The target was a bacterial polymer-forming cytoskeletal protein.

Target sequence: MARERDAQQIGEIKAFLGEGTEFKGVLSFQGTVRIDGRLEGEVVGDELLIVGEGGILRANVDVGSLISNGKIEGTIRAKKRIELLASSRVIGKISTPCLVVMEGAALNGTCDMGAMDEVSAPPPGGDSAAER

Starting binder sequence: GGYYELEFEVRFDDDNPIYLTLEEEAEDEDEARKIAKSFPKKLLKDFKAKEIIYKFNGEEYVYKPN

A model of the two together, with the target as the first chain:
Amino acid sequence: MARERDAQQIGEIKAFLGEGTEFKGVLSFQGTVRIDGRLEGEVVGDELLIVGEGGILRANVDVGSLISNGKIEGTIRAKKRIELLASSRVIGKISTPCLVVMEGAALNGTCDMGAMDEVSAPPPGGDSAAER
Amino acid sequence: GGYYELEFEVRFDDDNPIYLTLEEEAEDEDEARKIAKSFPKKLLKDFKAKEIIYKFNGEEYVYKPN
Repeated sequence: MARERDAQQIGEIKAFLGEGTEFKGVLSFQGTVRIDGRLEGEVVGDELLIVGEGGILRANVDVGSLISNGKIEGTIRAKKRIELLASSRVIGKISTPCLVVMEGAALNGTCDMGAMDEVSAPPPGGDSAAER
Repeated sequence: GGYYELEFEVRFDDDNPIYLTLEEEAEDEDEARKIAKSFPKKLLKDFKAKEIIYKFNGEEYVYKPN
């Protein structure tokens, strides 16, 4: 009866990229994908993206959740959660309601946990944004 | 030269494919086609996939493990 939610399409992991592989473009997936190589462009997924220690992304990332030990430069949006593990390096902007940063991880940039960057700048926020 | 979009569908036994759209720079369409044909073998190995389907210029190709 209560087992259904644990199988929300994360029951299998598809590994992507060995070292030395480089792709430019859009990676789109459902479920869970692990990246251990280099990707430039966009990553779009509905559930979990895992970035291994050898993973290097120069990309806009839009996923459900992110677990990273790799390097990411760009804008990361995770609807549920971002976990930056000890080897993780992130440069840029993060948007997520939940951010976990393990000892050793590095984040150089900004983190917006209010999800305000998704809407057109709040109508009154033009002046208010300048005051924040 | 120009930029060409190369589209790949990566299929697995669980019927839950991954879609990859790559942008590659090439001198002309003939070179872009050669580049597109060079990716499926790597993709199949990297993803440990069952097969790769890719489209180029309206044609669809299937690449399977040897």

All structures and binding outcomes described here were computed, and none was measured experimentally.

## Variant 1

The starting binder served as the first reference, the best design so far. In p.Leu20Met/p.Phe47Ile, the replaced binder residues were Leu20, which lay on the second strand against target Phe16 and Leu27, and Phe47, a loop residue touching target Ala15 and Phe16. Predicted binding was essentially unchanged, and the reference was kept. Met20 met target Phe23 instead, while Ile47 retained both partners, suggesting some tolerance for other hydrophobic side chains.

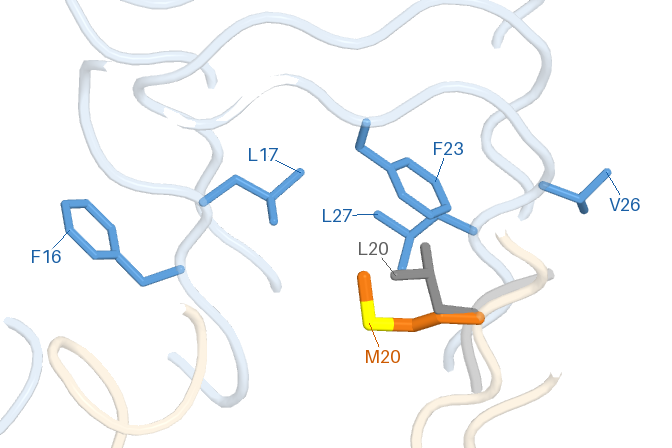
The p.Leu20Met site with target Phe16, Phe23 and Leu27, showing the old side chain in gray, the new one in orange and target residues in blue. In every panel, a dashed line is a polar contact in that particular model; the text goes by what most predictions agree on, which may be fewer bonds.

## Variant 2

The pair p.Leu20Lys/p.Asp46Asn altered Leu20 and the helix residue Asp46, which rested against target Leu17. This variant ranked worse. It could not be placed reliably on the target, but a charged lysine would plausibly be costly in the hydrophobic patch that Leu20 had covered.

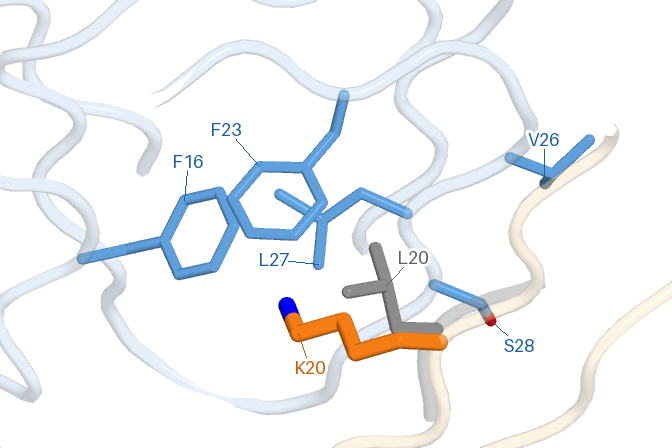
The p.Leu20Lys site near target Phe16 and Leu27, with the variant overlaid on the earlier pose.

## Variant 3

Both substitutions in p.Ile18His/p.Glu23Gln fell on the second strand, where Ile18 contacted target Lys14, Phe29 and Val33, and Glu23 grazed target Lys24 and Gly25. The modelled interaction got weaker. The binding geometry was uncertain, although polar histidine may have been a poor replacement for isoleucine against a largely nonpolar surface.

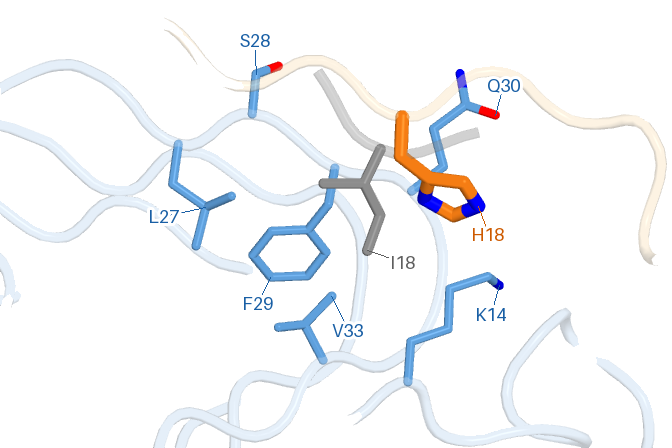
The p.Ile18His site near target Lys14, Phe29 and Val33, with the variant superimposed on the earlier pose.

## Variant 4

Before p.Asp14Glu/p.Asp46Leu, the binder's loop residue Asp14 formed a salt bridge with target Lys14 while sitting near the like-charged target Glu12, and Asp46 touched target Leu17. The ranking stayed about level, so the reference stood. Glu14 made no persistent contact, and Ile18 lost target Lys14. Leu46 reached target Leu17 and Phe23, and Phe47 also gained Leu17, so added hydrophobic contact may have offset the losses.

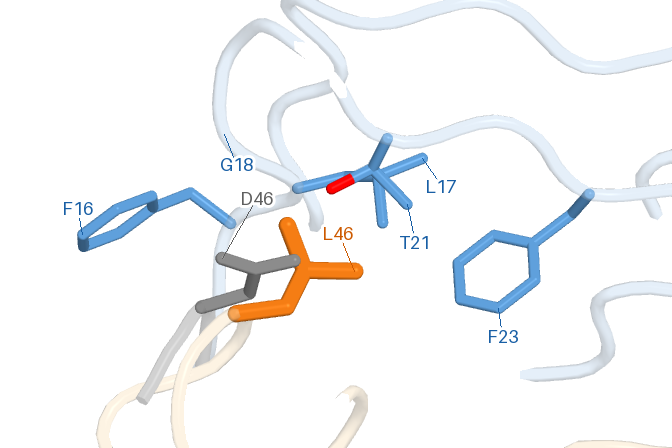
The p.Asp46Leu site with target Phe16, Leu17 and Phe23.

## Variant 5

The substitutions p.Leu20Phe/p.Leu22Glu replaced the strand leucines facing target Phe16 and Leu27 (position 20) and target Phe23 (position 22). Predicted binding was reduced. No dependable pose emerged. A carboxylate against the target's aromatic ring was a likely liability, though crowding by Phe20 could also have contributed.

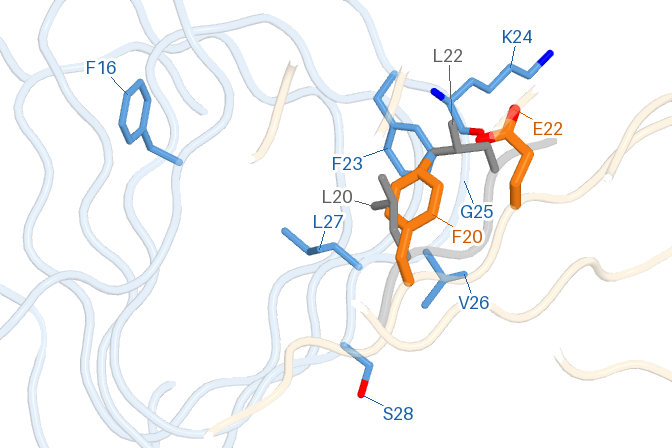
The p.Leu20Phe/p.Leu22Glu sites with target Phe16, Phe23 and Leu27.

## Variant 6

With p.Asp14Lys/p.Phe47Val, the binder's salt-bridge partner for target Lys14 was reversed in charge, and the side chain touching target Ala15 and Phe16 was shortened. The variant ranked about the same and was not adopted. Its placement was uncertain, but the result suggested that the salt bridge contributed little at this stage.

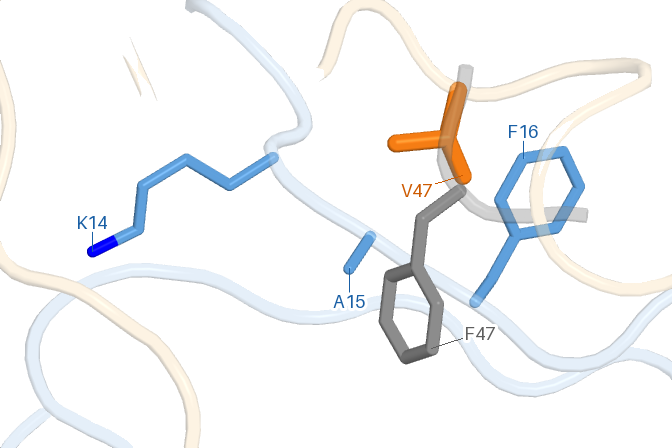
The p.Phe47Val site with target Lys14, Ala15 and Phe16.

## Variant 7

In p.Thr21Ile/p.Ala49Gly, the original Thr21 shared a backbone hydrogen bond with target Val26, whereas the loop residue Ala49 had no lasting target contact. Predicted binding was little changed, leaving the reference in place. The complex was too uncertain for new contacts to be assigned.

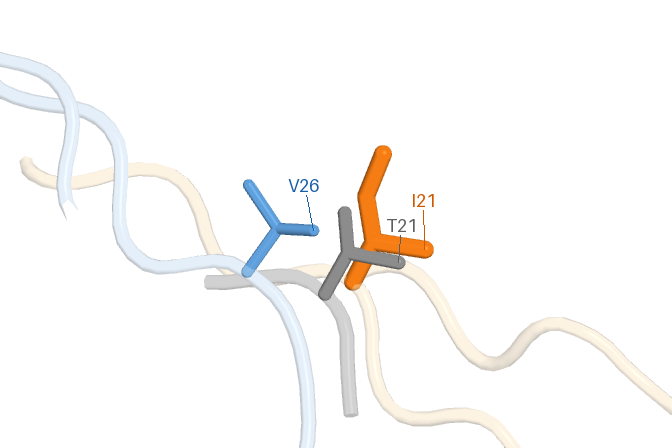
The p.Thr21Ile site beside target Val26.

## Variant 8

The pair p.Asp14Glu/p.Leu20Ile lengthened the acid paired with target Lys14 and rearranged the side chain lying against target Phe16 and Leu27. The modelled interaction was about as strong as before, and the reference was retained. Glu14 again lacked a stable partner, Ile20 kept only target Leu27, and binder Glu23 gained contact with target Val26. Isoleucine apparently preserved enough nonpolar coverage.

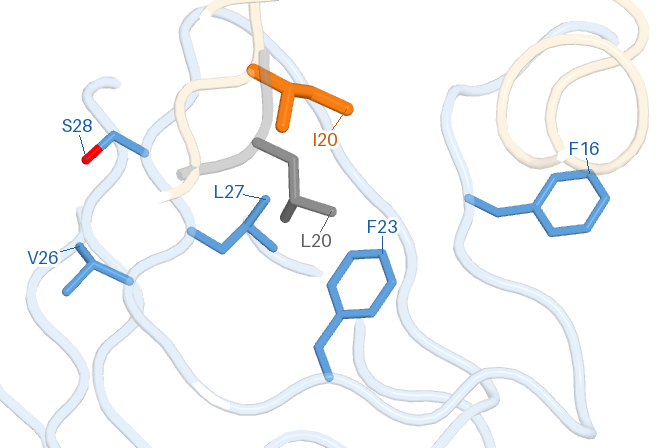
The p.Leu20Ile site with target Phe16, Phe23 and Leu27.

## Variant 9

The substitutions p.Tyr19Ile/p.Thr21Ile involved strand residues whose backbones were hydrogen-bonded to target Ser28 and Val26, respectively. Predicted binding improved, and this variant became the reference. Both bonds persisted, so the contacts alone did not explain the gain. Isoleucine favors β-strand conformations and may have steadied the paired edge. Although p.Thr21Ile had appeared in the neutral variant 7, its different partner there left the individual contributions unresolved.

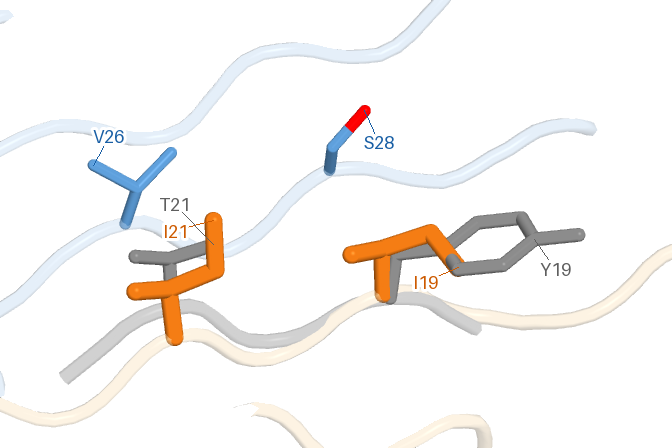
The p.Tyr19Ile/p.Thr21Ile sites opposite target Ser28 and Val26.

## Variant 10

In the new reference, Leu20 contacted target Leu27, and Asp46 only brushed target Phe16, Leu17 and Gly18. Changing them through p.Leu20Met/p.Asp46Glu gave a design that ranked worse. Met20 nevertheless reached target Phe16, Phe23 and Leu27, and Glu46 lay against target Leu17. These broader contacts did not account for the decline.

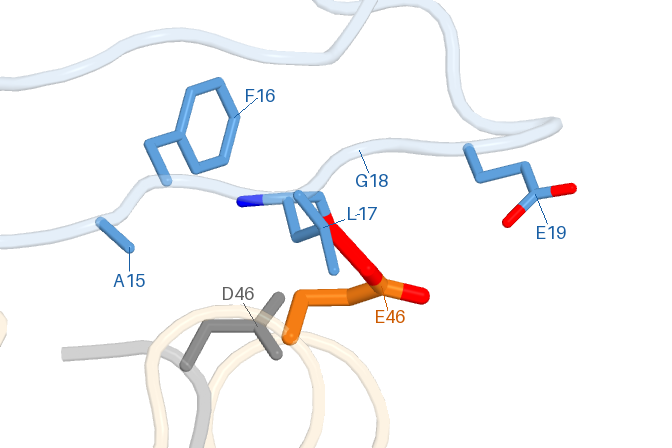
The p.Asp46Glu site with target Phe16, Leu17 and Gly18.

## Variant 11

The pair p.Glu24Leu/p.Asp46Glu changed Glu24, a strand residue without a regular target partner, and Asp46, which skimmed target residues 16 to 18. Predicted binding was reduced. With no reliable pose, the loss could not be traced to particular contacts.

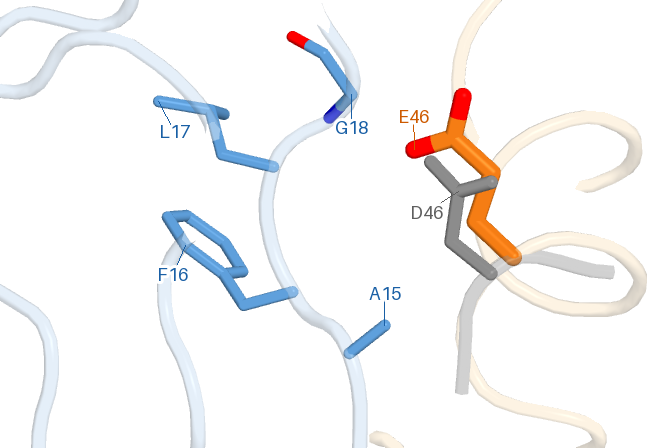
The p.Asp46Glu site near target Phe16, Leu17 and Gly18, with the variant overlaid on the earlier pose.

## Variant 12

In p.Phe12Ser/p.Asp46Leu, the substitution at the lightly engaged Asp46 was combined with replacement of Phe12, a loop residue resting against target Lys14. The modelled interaction weakened, and the binder's position was poorly defined. Leu46 had been tolerated in variant 4, on an earlier reference, so loss of the ring against the lysine's aliphatic chain was a plausible cause.

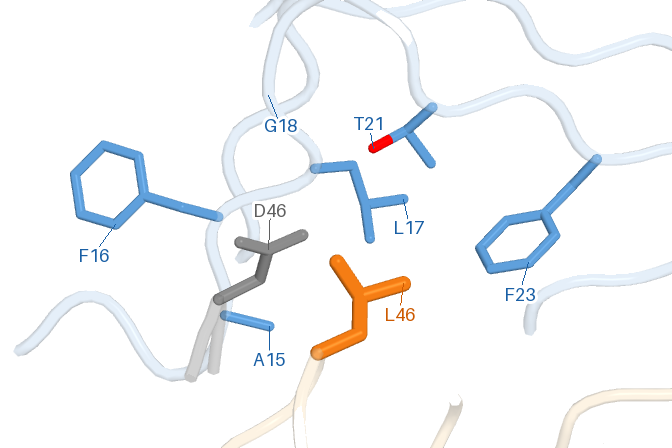
The p.Asp46Leu site with target Phe16, Leu17 and Phe23.

## Variant 13

The substitutions p.Lys42Arg/p.Leu43Ile lay in the helix, where Lys42 made marginal contact with target Thr21 and Leu43 now had no steady partner. This variant ranked worse. Arg42 grazed target Glu22, and Ile43 remained unengaged. The contacts offered little explanation, but β-branched isoleucine is less suited to a helix than leucine.

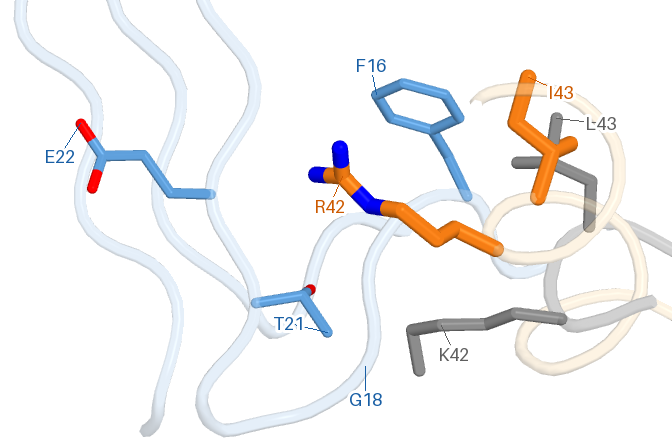
The p.Lys42Arg/p.Leu43Ile sites near target Thr21 and Glu22.

## Variant 14

Before p.Leu22Phe/p.Pro40Val, the strand residue Leu22 touched target Phe23, and the helix residue Pro40 had no sustained target contact. Predicted binding improved greatly, and both substitutions entered the reference. Phe22 kept target Phe23 as its partner, while Val40 stayed out of contact. Elsewhere, binder Asn16 reached target Gly31, and binder Pro17 settled against target Gln30 with a backbone hydrogen bond. Aromatic packing and removal of a helix-disrupting proline could each have helped.

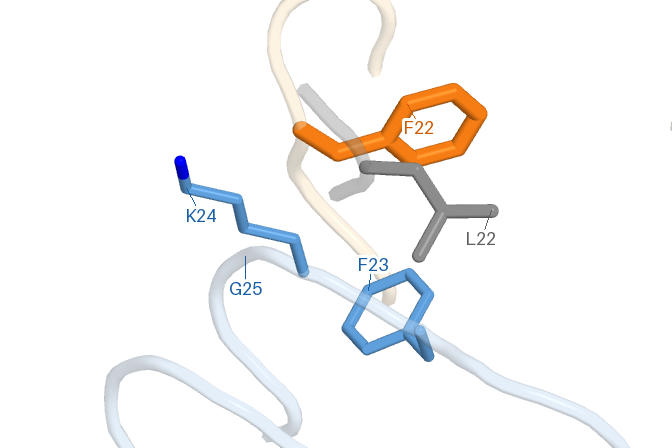
The p.Leu22Phe site with target Phe23, Lys24 and Gly25.

## Variant 15

The pair p.Arg33Leu/p.Asp46Glu changed helix residues that both lacked persistent target contacts in this reference. The modelled interaction got stronger, and the variant became the reference. Leu33 made no steady contact, but Glu46 lay against target Phe16 and hydrogen-bonded to the backbone of target Leu17. Its longer reach may have helped here. Because Glu46 had also appeared in two variants that ranked worse, the gain could have depended on the remodelled helix or come from Leu33.

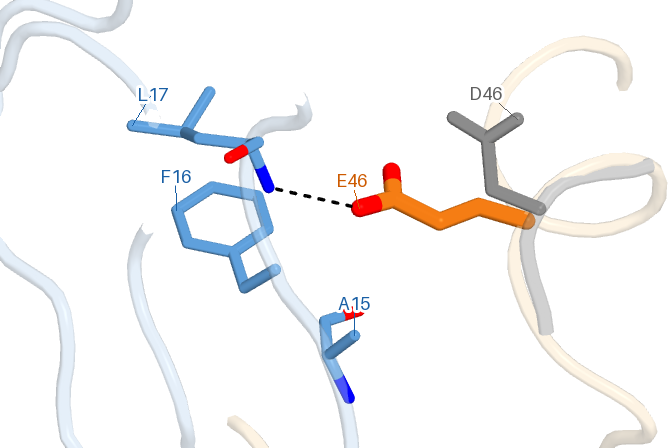
The p.Asp46Glu site with target Ala15, Phe16 and Leu17.

## Variant 16

Neither helix residue replaced in p.Lys34Arg/p.Leu43Ile touched the target consistently. The variant ranked far worse. The new side chains also stayed unengaged, but binder Asp14 approached the like-charged target Glu12, and Asn16 lost target Gly31. Glu46 gained contact with target Leu17 and a hydrogen bond to the target Gly18 backbone. This second decline with Ile43 was consistent with an indirect effect through the helix, although the substitution was never isolated.

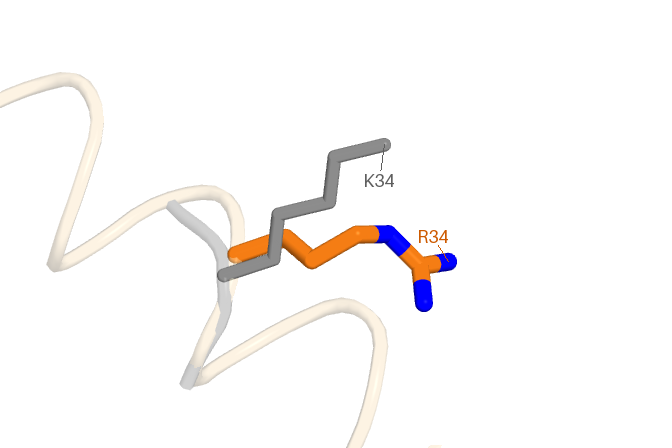
The p.Lys34Arg site, with no target residue near enough to be drawn.

## Variant 17

The substitutions p.Leu20Met/p.Phe22Pro changed Leu20, which now contacted target Phe16, Phe23 and Leu27, and Phe22, which met target Phe23. Predicted binding was sharply reduced. The pose shifted, Met20 lost target Phe16, and binder Asn16 and Pro17 lost their contacts with target Gly31 and Gln30, respectively. Pro22 still touched target Phe23, but proline lacks an amide hydrogen and probably distorted the strand.

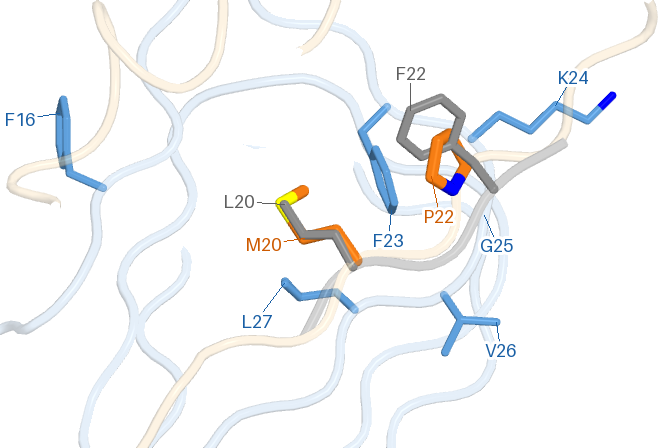
The p.Leu20Met/p.Phe22Pro sites with target Phe16, Phe23 and Leu27.

## Variant 18

In p.Phe12Glu/p.Phe47Arg, charged residues replaced the loop phenylalanines resting on target Lys14 and Phe16, respectively. The modelled interaction became much weaker. Glu12 found no stable partner, while Arg47 contacted target Lys14 and Ala15 and hydrogen-bonded to the target Ile13 backbone. Binder Asp14 and Asn16 lost their bonds to target Lys14, and Asn16 lost target Gly31. New contacts from binder Glu23 and Phe39 to target residues 23 to 25 apparently could not compensate for the lost aromatic packing and polar bonds.

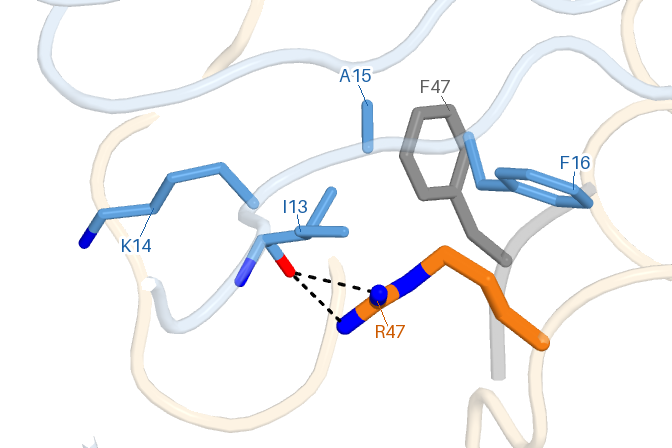
The p.Phe47Arg site with target Ile13, Lys14, Ala15 and Phe16, with the old binder overlaid on the new pose.

## Variant 19

The pair p.Asn16Gln/p.Phe22Tyr lengthened Asn16, which hydrogen-bonded to target Lys14 and touched target Gln30 and Gly31, and added a hydroxyl to the ring facing target Phe23. The design ranked far worse. No trustworthy pose was obtained. Glutamine may have fitted the loop poorly, or the hydroxyl may have been buried without a partner.

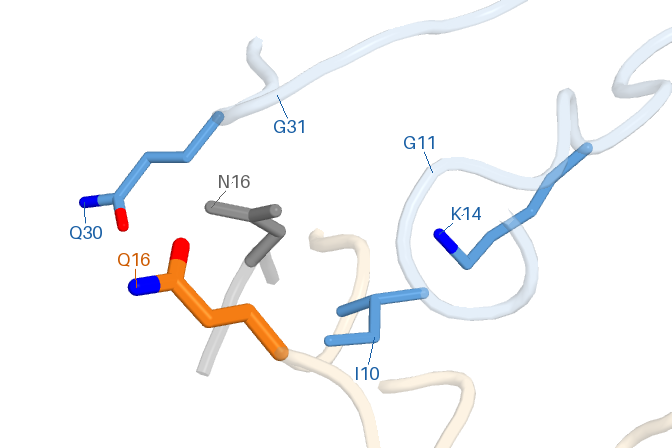
The p.Asn16Gln site with target Lys14, Gln30 and Gly31.

## Design and interface

Variant 15 was the best design overall. It carried p.Tyr19Ile/p.Thr21Ile/p.Leu22Phe/p.Arg33Leu/p.Pro40Val/p.Asp46Glu, ranked far better than the starting binder and had a confidently predicted interface.

Final binder sequence: GGYYELEFEVRFDDDNPIILIFEEEAEDEDEALKIAKSFVKKLLKEFKAKEIIYKFNGEEYVYKPN

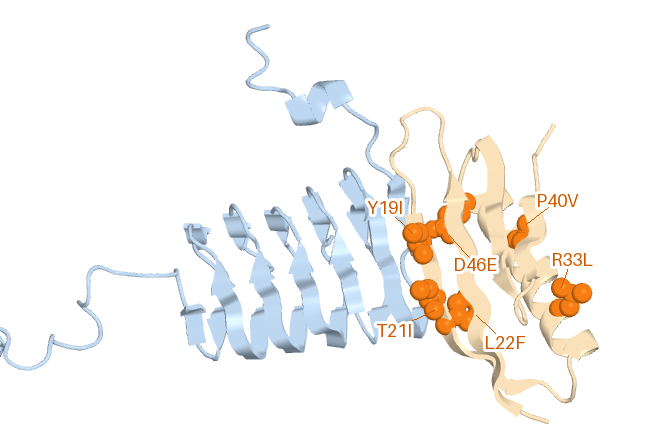
The final complex, with the target in pale blue, the binder in pale orange and side chains differing from the start as orange spheres.

The predictions favored a binder strand paired with the target's strand edge, with backbone hydrogen bonds from Pro17, Ile19 and Ile21 to target Gln30, Ser28 and Val26. The intervening positions suited hydrophobic side chains: Ile18 against target Lys14 and Val33, Leu20 against target Phe16, Phe23 and Leu27, and Phe22 against target Phe23.

Around this strand, the best model placed Phe12, Asp14 and Asn16 at target Lys14, supplying an aromatic ring, a salt bridge and a hydrogen bond. Phe47 covered target Phe16, although smaller hydrophobic residues had been tolerated there early on. Glu46 reached the target Leu17 backbone, but accompanied a predicted gain only in the final helix, which carried Leu33 and Val40.

The predictions disfavored variants with charged or polar residues at binder positions 12, 18, 20 and 22, proline at 22, arginine at 47, glutamine at 16 or isoleucine at 43. Because every substitution was tested with a partner, these preferences were inferences from pairs.